Shaping a minibinder against the sigma 54 modulation protein

A histidine set in a loop crowded with other histidines is the most distinctive residue of this site on the sigma 54 modulation protein of Myxococcus xanthus. Beside that loop lie strands rich in charged side chains. All structures here are computed, and every change in binding is a prediction rather than a measurement.

Target sequence: MNRALQITYRGMETSEALSEHIRDHAGKLEQFYDGIVGCHVVVEEPHRHKQHGRHFHVRVDVSVPGRNIVASRDPQARTGHEDAYQAVTEAFDAARRQLQHYADALNTHHG

Starting binder, 73 residues: SEEEEEDERLIREMYAVADRGLNRLQDIGEERGIVFSFAEREQFYEIVYEYDSLEEVKEAVRRLAERLLREKQ

Computed backbone of the complex, before any changes:
């Protein structure tokens, strides 16, 4: 469990089920890379553009020394009632991949 | 529908512009030893809320990046 995890909902109601899903992923990410200093997840539904349906966007903003790794999931991946849930999963997958590249680059420069 | 698909494409592209602008800013910041705050990084995504067209988003992202670099020197 990462005490530095913050979850922000914009343009939508909070969801404890979704928050628990986020906490699970953040925990796995922290186990993946121990250099993580903090994590802030934003889940938003920008109503300005929702003339023709629901639209979710998720950002996973991971703090490491000297940089933030920001990975996001766009609405293209929407599928029914679980769009936000899937977007969170995919955003964390993207964050993990970017974090892997960051970690690999550090090892290459030191190695 | 075609209209819904076009709206989704527009929104996706607006977020992509914000993502690219922030990543470019952070690349420059890393070279100069500058770290941007969560609030500063989030401003790139607030632009998507505030504007109706891709061209407006592109210009706003550019201006934001320039402003933040000036403020940090």
């Amino acid at each position: 469990m990462n005490r530095a995890l913050q979850i922000t909902y914009r343009g939508m109601e909070t969801s404890e089920a979704l928050s628990e899903h986020i906490r699970d992923h953040a925990g796995k990410l922290e186990q993946f890379y121990d250099g993580i200093v903090g994590c802030h997840v934003v889940v938003e539904e920008p109503h300005r553009h929702k003339q023709h349906g629901r639209h979710f966007h998720v950002r996973v903003d991971v703090s490491v020394p000297g940089r933030n790794i920001v990975a996001s999931r766009d609405p293209q991946a929407r599928t029914g009632h679980e769009d936000a849930y899937q977007a969170v999963t995919e955003a964390f997958d993207a964050a993990r991949r970017q974090l892997q590249h960051y970690a690999d680059a550090l090892n290459t420069h030191h190695g | 529908s075609e209209e819904e698909e076009e709206d989704e494409r527009l929104i996706r592209e607006m977020y992509a512009v914000a993502d690219r602008g922030l990543n470019r800013l952070q690349d420059i910041g890393e070279e100069r030893g500058i770290v941007f705050s969560f609030a500063e990084r989030e401003q790139f995504y607030e632009i998507v809320y505030e504007y109706d067209s891709l061209e407006e988003v592109k210009e706003a992202v550019r201006r934001l990046a320039e402003r933040l670099l000036r403020e940090k020197q």

The binder meets the target mainly through two helices. The first runs from the target's His49 and His52 past Ser72 to Arg67, while the second lies across the strands carrying Arg10, Val42, Arg59 and Asp61. Mutations always refer to the binder, and each is made on the best design so far.

Does the design with R41A and E50D bind more tightly than the starting binder? No, it is predicted to bind less tightly. In the binder's second helix, Arg41 forms a salt bridge with the target's Asp61 and a hydrogen bond with Asn68, and alanine can make neither. Binder position 50 hardly reaches the target with either acid, so losing the arginine is the likelier cause.

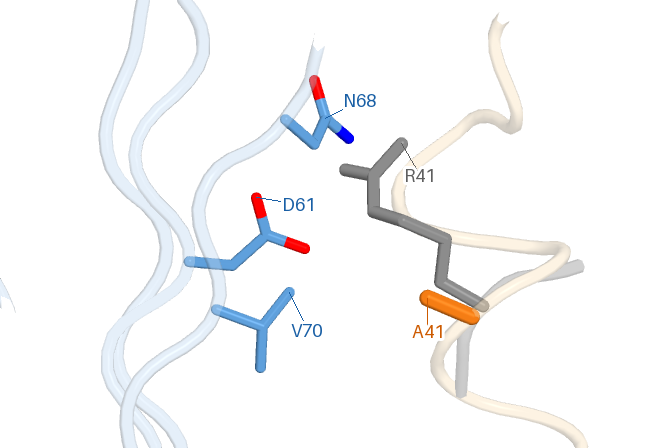
R41A near the target's Asp61, Asn68 and Val70, with the old side chain in gray, the new one in orange and target residues in blue. Each close-up shows one of several predicted models, with close polar atoms joined by dashes; only those that persist from model to model count as bonds in the text.

Would I11N strengthen the binder's grip? No, predicted binding stays roughly where it was. Ile11, in the first helix, rests against the target's His49 and His55, whereas asparagine hydrogen-bonds to Asp74. The new polar contact may offset the lost packing. The starting binder remains the best design so far.

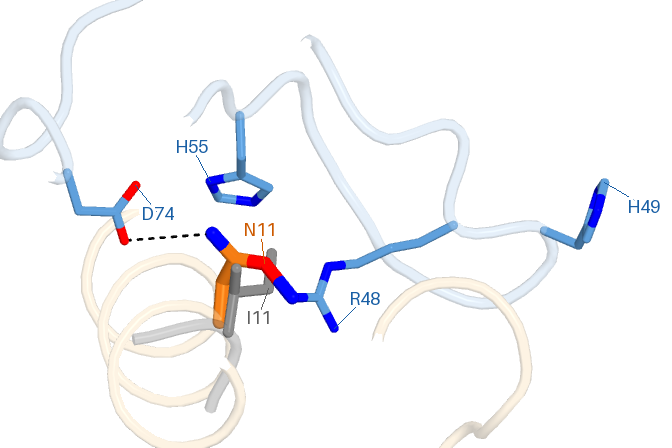
I11N with the target's His49, His55 and Asp74.

Are E8L and I11L together likely to harm binding? No, they are predicted to help. The binder's Glu8 only grazes the target's Pro75, but Leu8 nestles among His55, Pro75, Gln76 and Ala77. Leu11 trades the histidines for Pro75, and the binder's Arg12 gains a hydrogen bond to that proline's backbone. Covering this loop with nonpolar side chains probably explains the gain, though the credit belongs to the pair. Both mutations are carried forward.

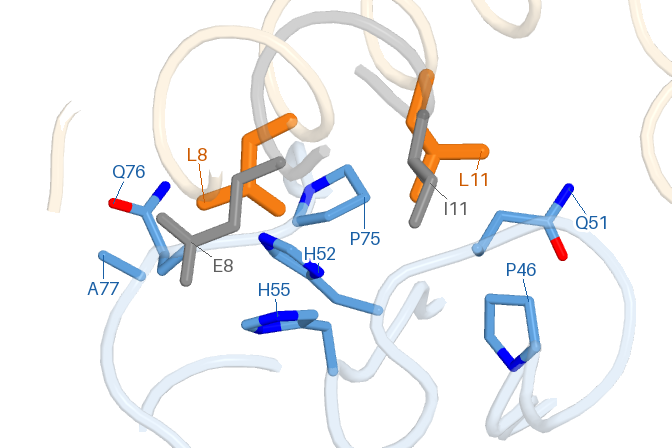
E8L and I11L beside the target's His55, Pro75, Gln76 and Ala77.

Does the E46D design bind more tightly than the best design so far? No, it is modelled to bind about as tightly. Glutamate and aspartate at this second-helix position both form a salt bridge with the target's Arg10, so the shorter acid seems to serve equally well. Glu46 stays.

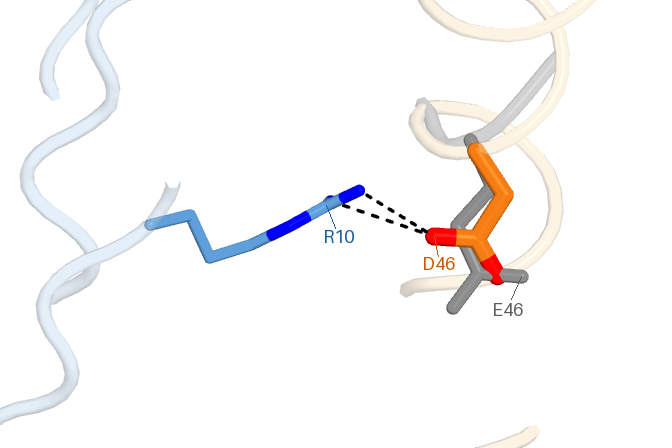
E46D next to the target's Arg10.

Would R12E with F38L strengthen the grip? No, the predicted grip is far weaker. The binder's Arg12 lies against the target's Asp74 and bonds to the Pro75 backbone. Glutamate loses that bond and brings a negative charge close to Asp74. In the second helix, Phe38 covers the target's His40 and Val42, while leucine reaches only His40. Charge repulsion and thinner packing may both contribute.

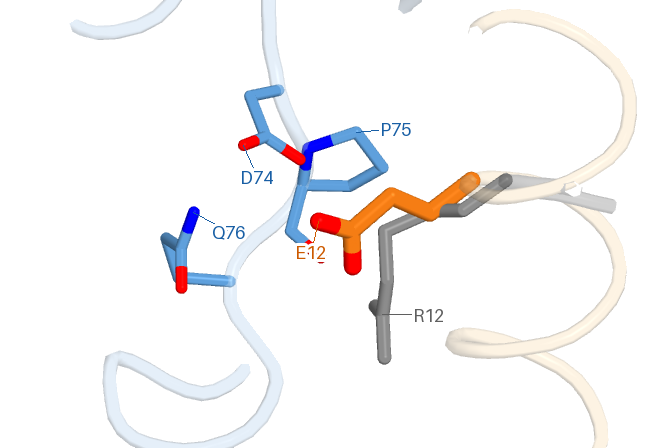
R12E with the target's Asp74, Pro75 and Gln76.

Are L8I and E42R likely to be harmful? Yes, the predicted harm is large. The binder's Leu8 sits against the loop around the target's Pro75, and its Glu42 pairs with the target's Arg10 and Arg59. No reliable bound structure emerges for this design, so its contacts are unknown. An arginine facing two arginines would plausibly be repelled, but the isoleucine's share cannot be separated.

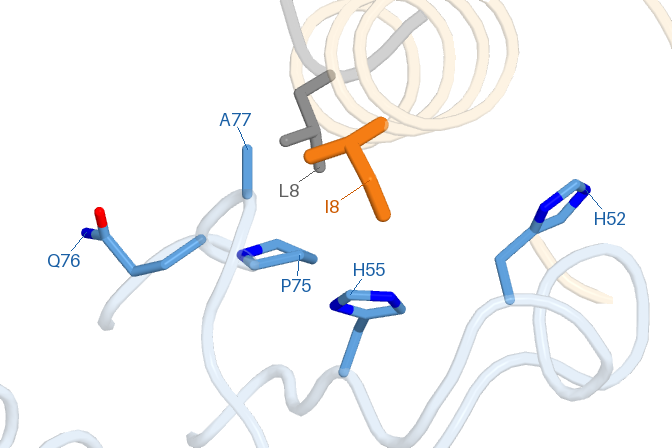
L8I near the target's His55, Pro75, Gln76 and Ala77.

Does the design with Y45R and E46A bind more tightly? No, it is expected to bind far less tightly. The binder's Tyr45 lies on the target's Arg59 and Val70, and Glu46 pairs with Arg10. Again the placement of the mutated binder is uncertain. Adding a positive charge and removing a negative one probably suits this arginine-rich surface poorly.

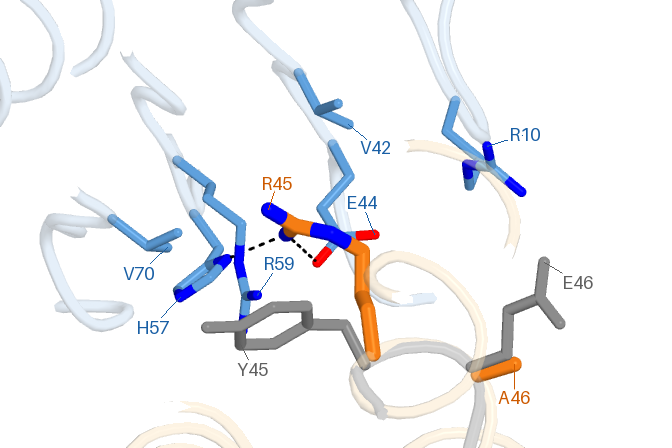
Y45R and E46A with the target's Arg10, Arg59 and Val70.

Would L8E with R41T tighten the hold on the target? No, the modelled hold loosens greatly. Back at binder position 8, glutamate touches the target's His55 and finds a salt bridge with Arg78, but gives up leucine's packing on Pro75, Gln76 and Ala77. Thr41 loses the arginine's bonds to the target's Asp61 and Asn68. The new salt bridge apparently cannot repay these combined losses.

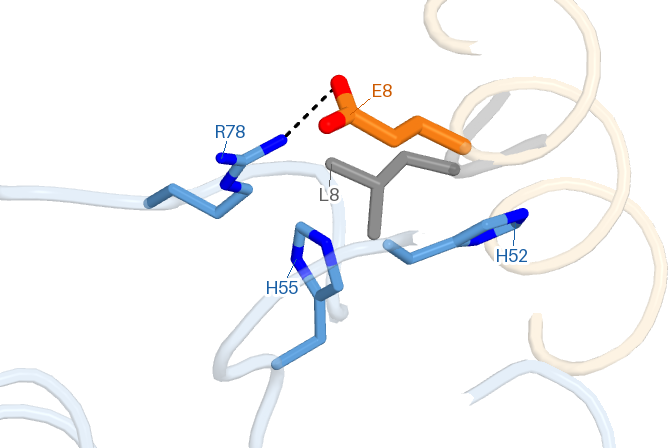
L8E with the target's His52, His55 and Arg78, the old binder laid onto the new pose.

Is D52F likely to hurt binding? Yes, it is predicted to hurt. Asp52, in the loop after the binder's second helix, only brushes the target's Lys50, while phenylalanine leans on His47. The contacts do not readily explain the decline, although an acid may simply suit this basic target loop better.

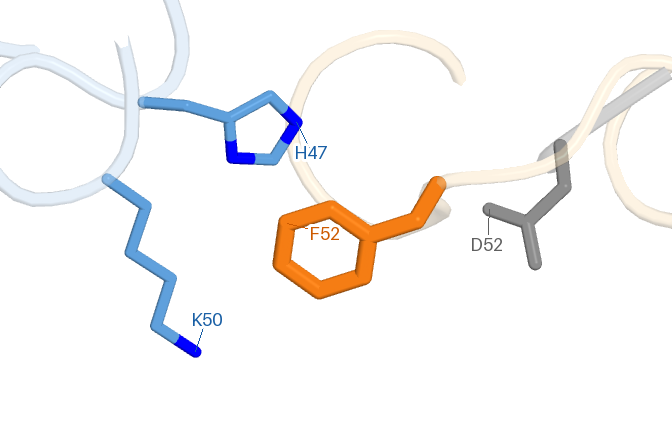
D52F beside the target's His47 and Lys50.

Does the L8F design bind more tightly than the best design so far? No, its computed binding is weaker. Phenylalanine keeps leucine's contacts with the target's His55 and Ala77 but loses Pro75 and Gln76. The binder's Leu11, Arg12 and Tyr15 also lose contacts with Pro75, suggesting that the bulkier ring disturbs the fit along this loop.

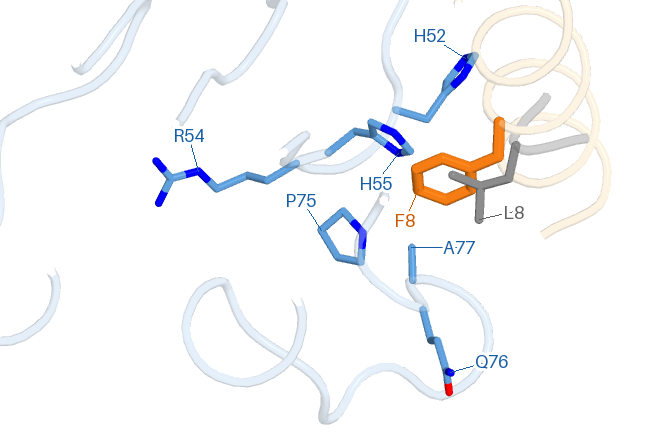
L8F with the target's His55, Pro75, Gln76 and Ala77.

Would F38I strengthen the grip? No, it is predicted to weaken it. Isoleucine still meets the target's His40, but touches Asp61 in place of Val42. Leucine here also missed Val42, so the broad ring of the binder's Phe38 seems better able to span this patch of strands.

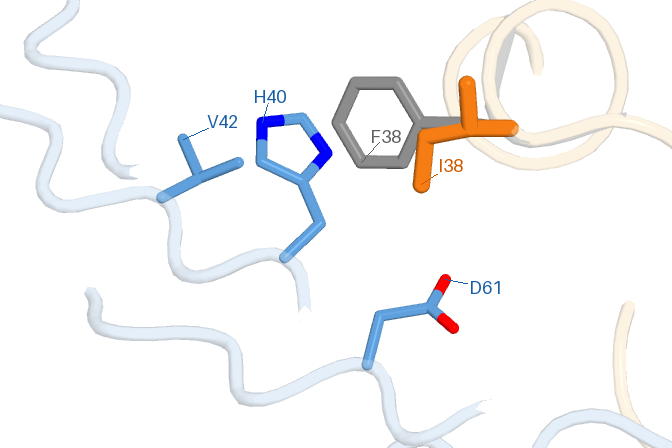
F38I with the target's His40, Val42 and Asp61.

Are R41H and E42K likely to be harmful? Yes, severely so in the prediction. The binder's Arg41 and Glu42 normally meet opposite charges, the target's Asp61 for the first and Arg10 and Arg59 for the second. This design yields no trustworthy bound arrangement. Histidine is shorter and mostly uncharged, and lysine would face like charges, so both pairings probably suffer.

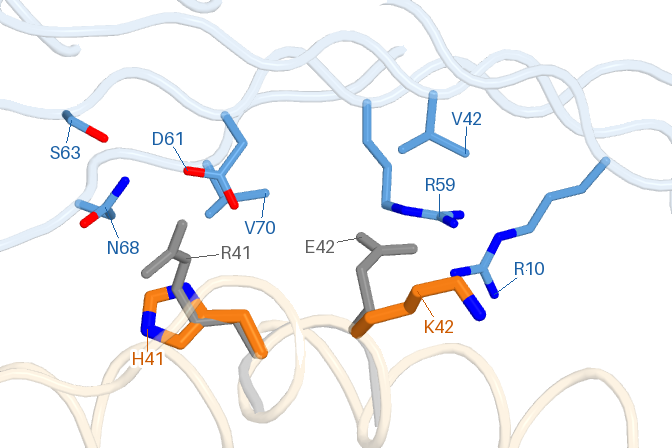
R41H and E42K near the target's Arg10, Arg59, Asp61 and Asn68, the variant laid onto the earlier design's pose.

Does the E42V design bind more tightly? No, it is predicted to bind far less tightly. Valine gives up the glutamate's salt bridges with the target's Arg10 and Arg59, and scarcely reaches Arg59 at all. Since this mutation stands alone, it shows that losing the acid is costly in the model even without a charge reversal.

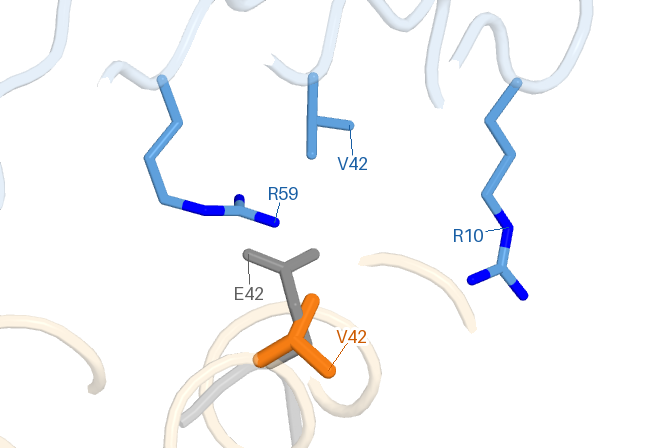
E42V with the target's Arg10, Val42 and Arg59.

Would Q26L strengthen the grip? Yes, it strengthens predicted binding. Gln26, in the binder's first helix, hydrogen-bonds to the backbone of the target's Asn68. Leucine instead settles against Val70, which the binder's Leu22 also touches. Enlarging this nonpolar cluster seems worth more than the lost hydrogen bond. Q26L joins E8L and I11L in the best design so far.

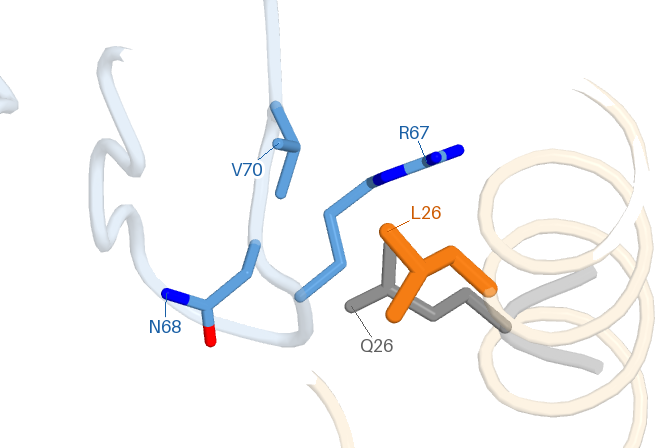
Q26L with the target's Arg67, Asn68 and Val70.

Are L26T and D27E likely to damage binding? Yes, the expected damage is large. Threonine loses leucine's contact with the target's Val70 and only skims Asn68. The binder's Asp27 forms a salt bridge with the target's Arg67, but the longer glutamate finds no lasting partner. Keeping a charge does not guarantee keeping its contact, though either mutation could drive the decline.

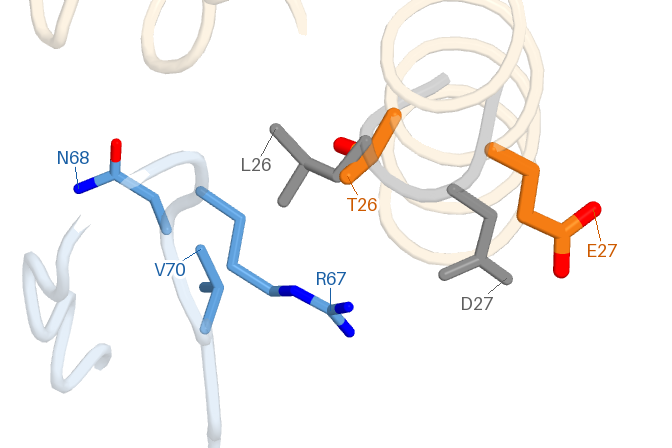
L26T and D27E with the target's Arg67, Asn68 and Val70.

Does the design with D19I and R41H bind more tightly? No, its modelled binding is much weaker. Asp19, in the binder's first helix, hydrogen-bonds to the target's Ser72, which isoleucine cannot do with its side chain. His41 still touches the target's Asn68, but offers Asp61 a hydrogen bond in place of a salt bridge. Both changes weaken polar contacts, and their effects cannot be told apart.

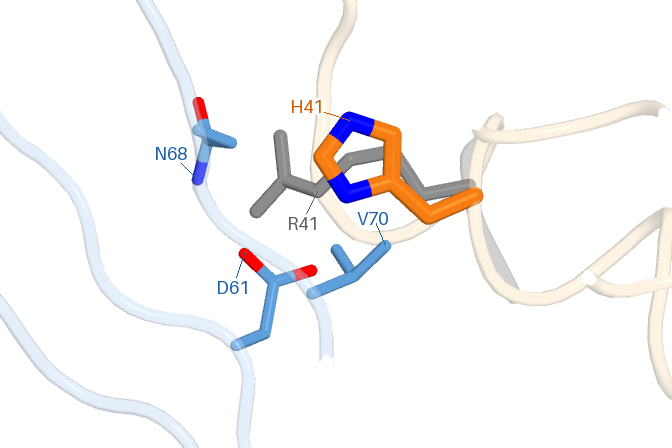
R41H with the target's Asp61, Asn68 and Val70.

Would L26I with R41Q improve the grip? No, the predicted grip weakens sharply. Ile26 keeps the contact with the target's Val70 and adds Asn68, but the binder's Leu22 slips off Val70. Gln41 hydrogen-bonds to the target's Arg59 and Asp61 without restoring the salt bridge or the bond to Asn68. Neutral hydrogen bonds may be a poor substitute for the arginine, although the isoleucine could share the blame.

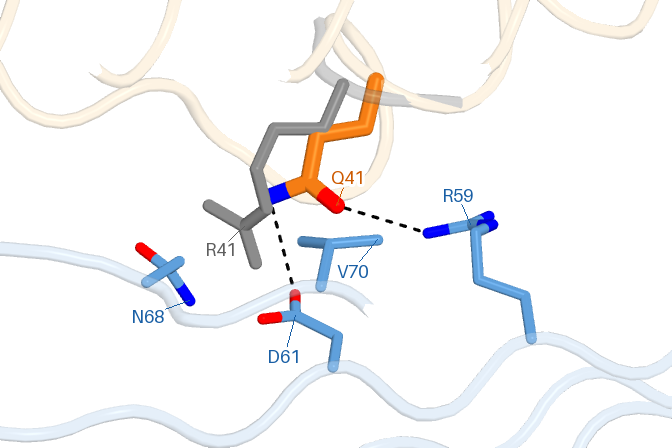
R41Q with the target's Arg59, Asp61, Asn68 and Val70.

The best design overall carries E8L, I11L and Q26L. It is predicted to bind far better than the starting binder, and its interface is modelled with confidence.

Final binder: SEEEEEDLRLLREMYAVADRGLNRLLDIGEERGIVFSFAEREQFYEIVYEYDSLEEVKEAVRRLAERLLREKQ

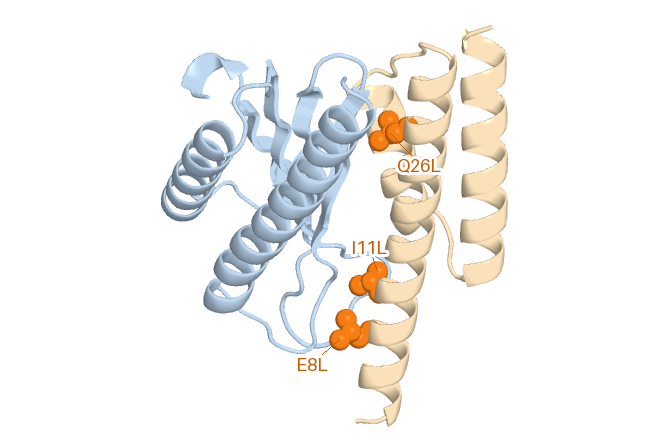
The whole final complex, with the target in pale blue, the binder in pale orange and the side chains that differ from the start as orange spheres.

For this target, the predictions favor well-fitted nonpolar side chains around a set of matched charges. On the binder's first helix, they favor leucines at 8 and 11 against the target's Pro75 loop, and leucine at 26 beside Leu22 on the target's Val70. On the second helix, they favor phenylalanine at 38 across the target's His40 and Val42. Shape matters too, since phenylalanine at 8 and isoleucine at 38 each lower predicted binding.

Among the charges, the clearest preference is for the binder's Glu42 facing the target's Arg10 and Arg59. Arg41 opposite the target's Asp61 also looks important, as every design lacking it fares worse, though it is never changed alone. Paired mutations likewise suggest keeping the binder's Arg12, Asp19, Asp27 and Tyr45, and position 46 accepts either acid. The predictions argue against positive charges facing the target's arginines, an acid at binder position 12 beside the target's Asp74, and phenylalanine in place of the binder's Asp52.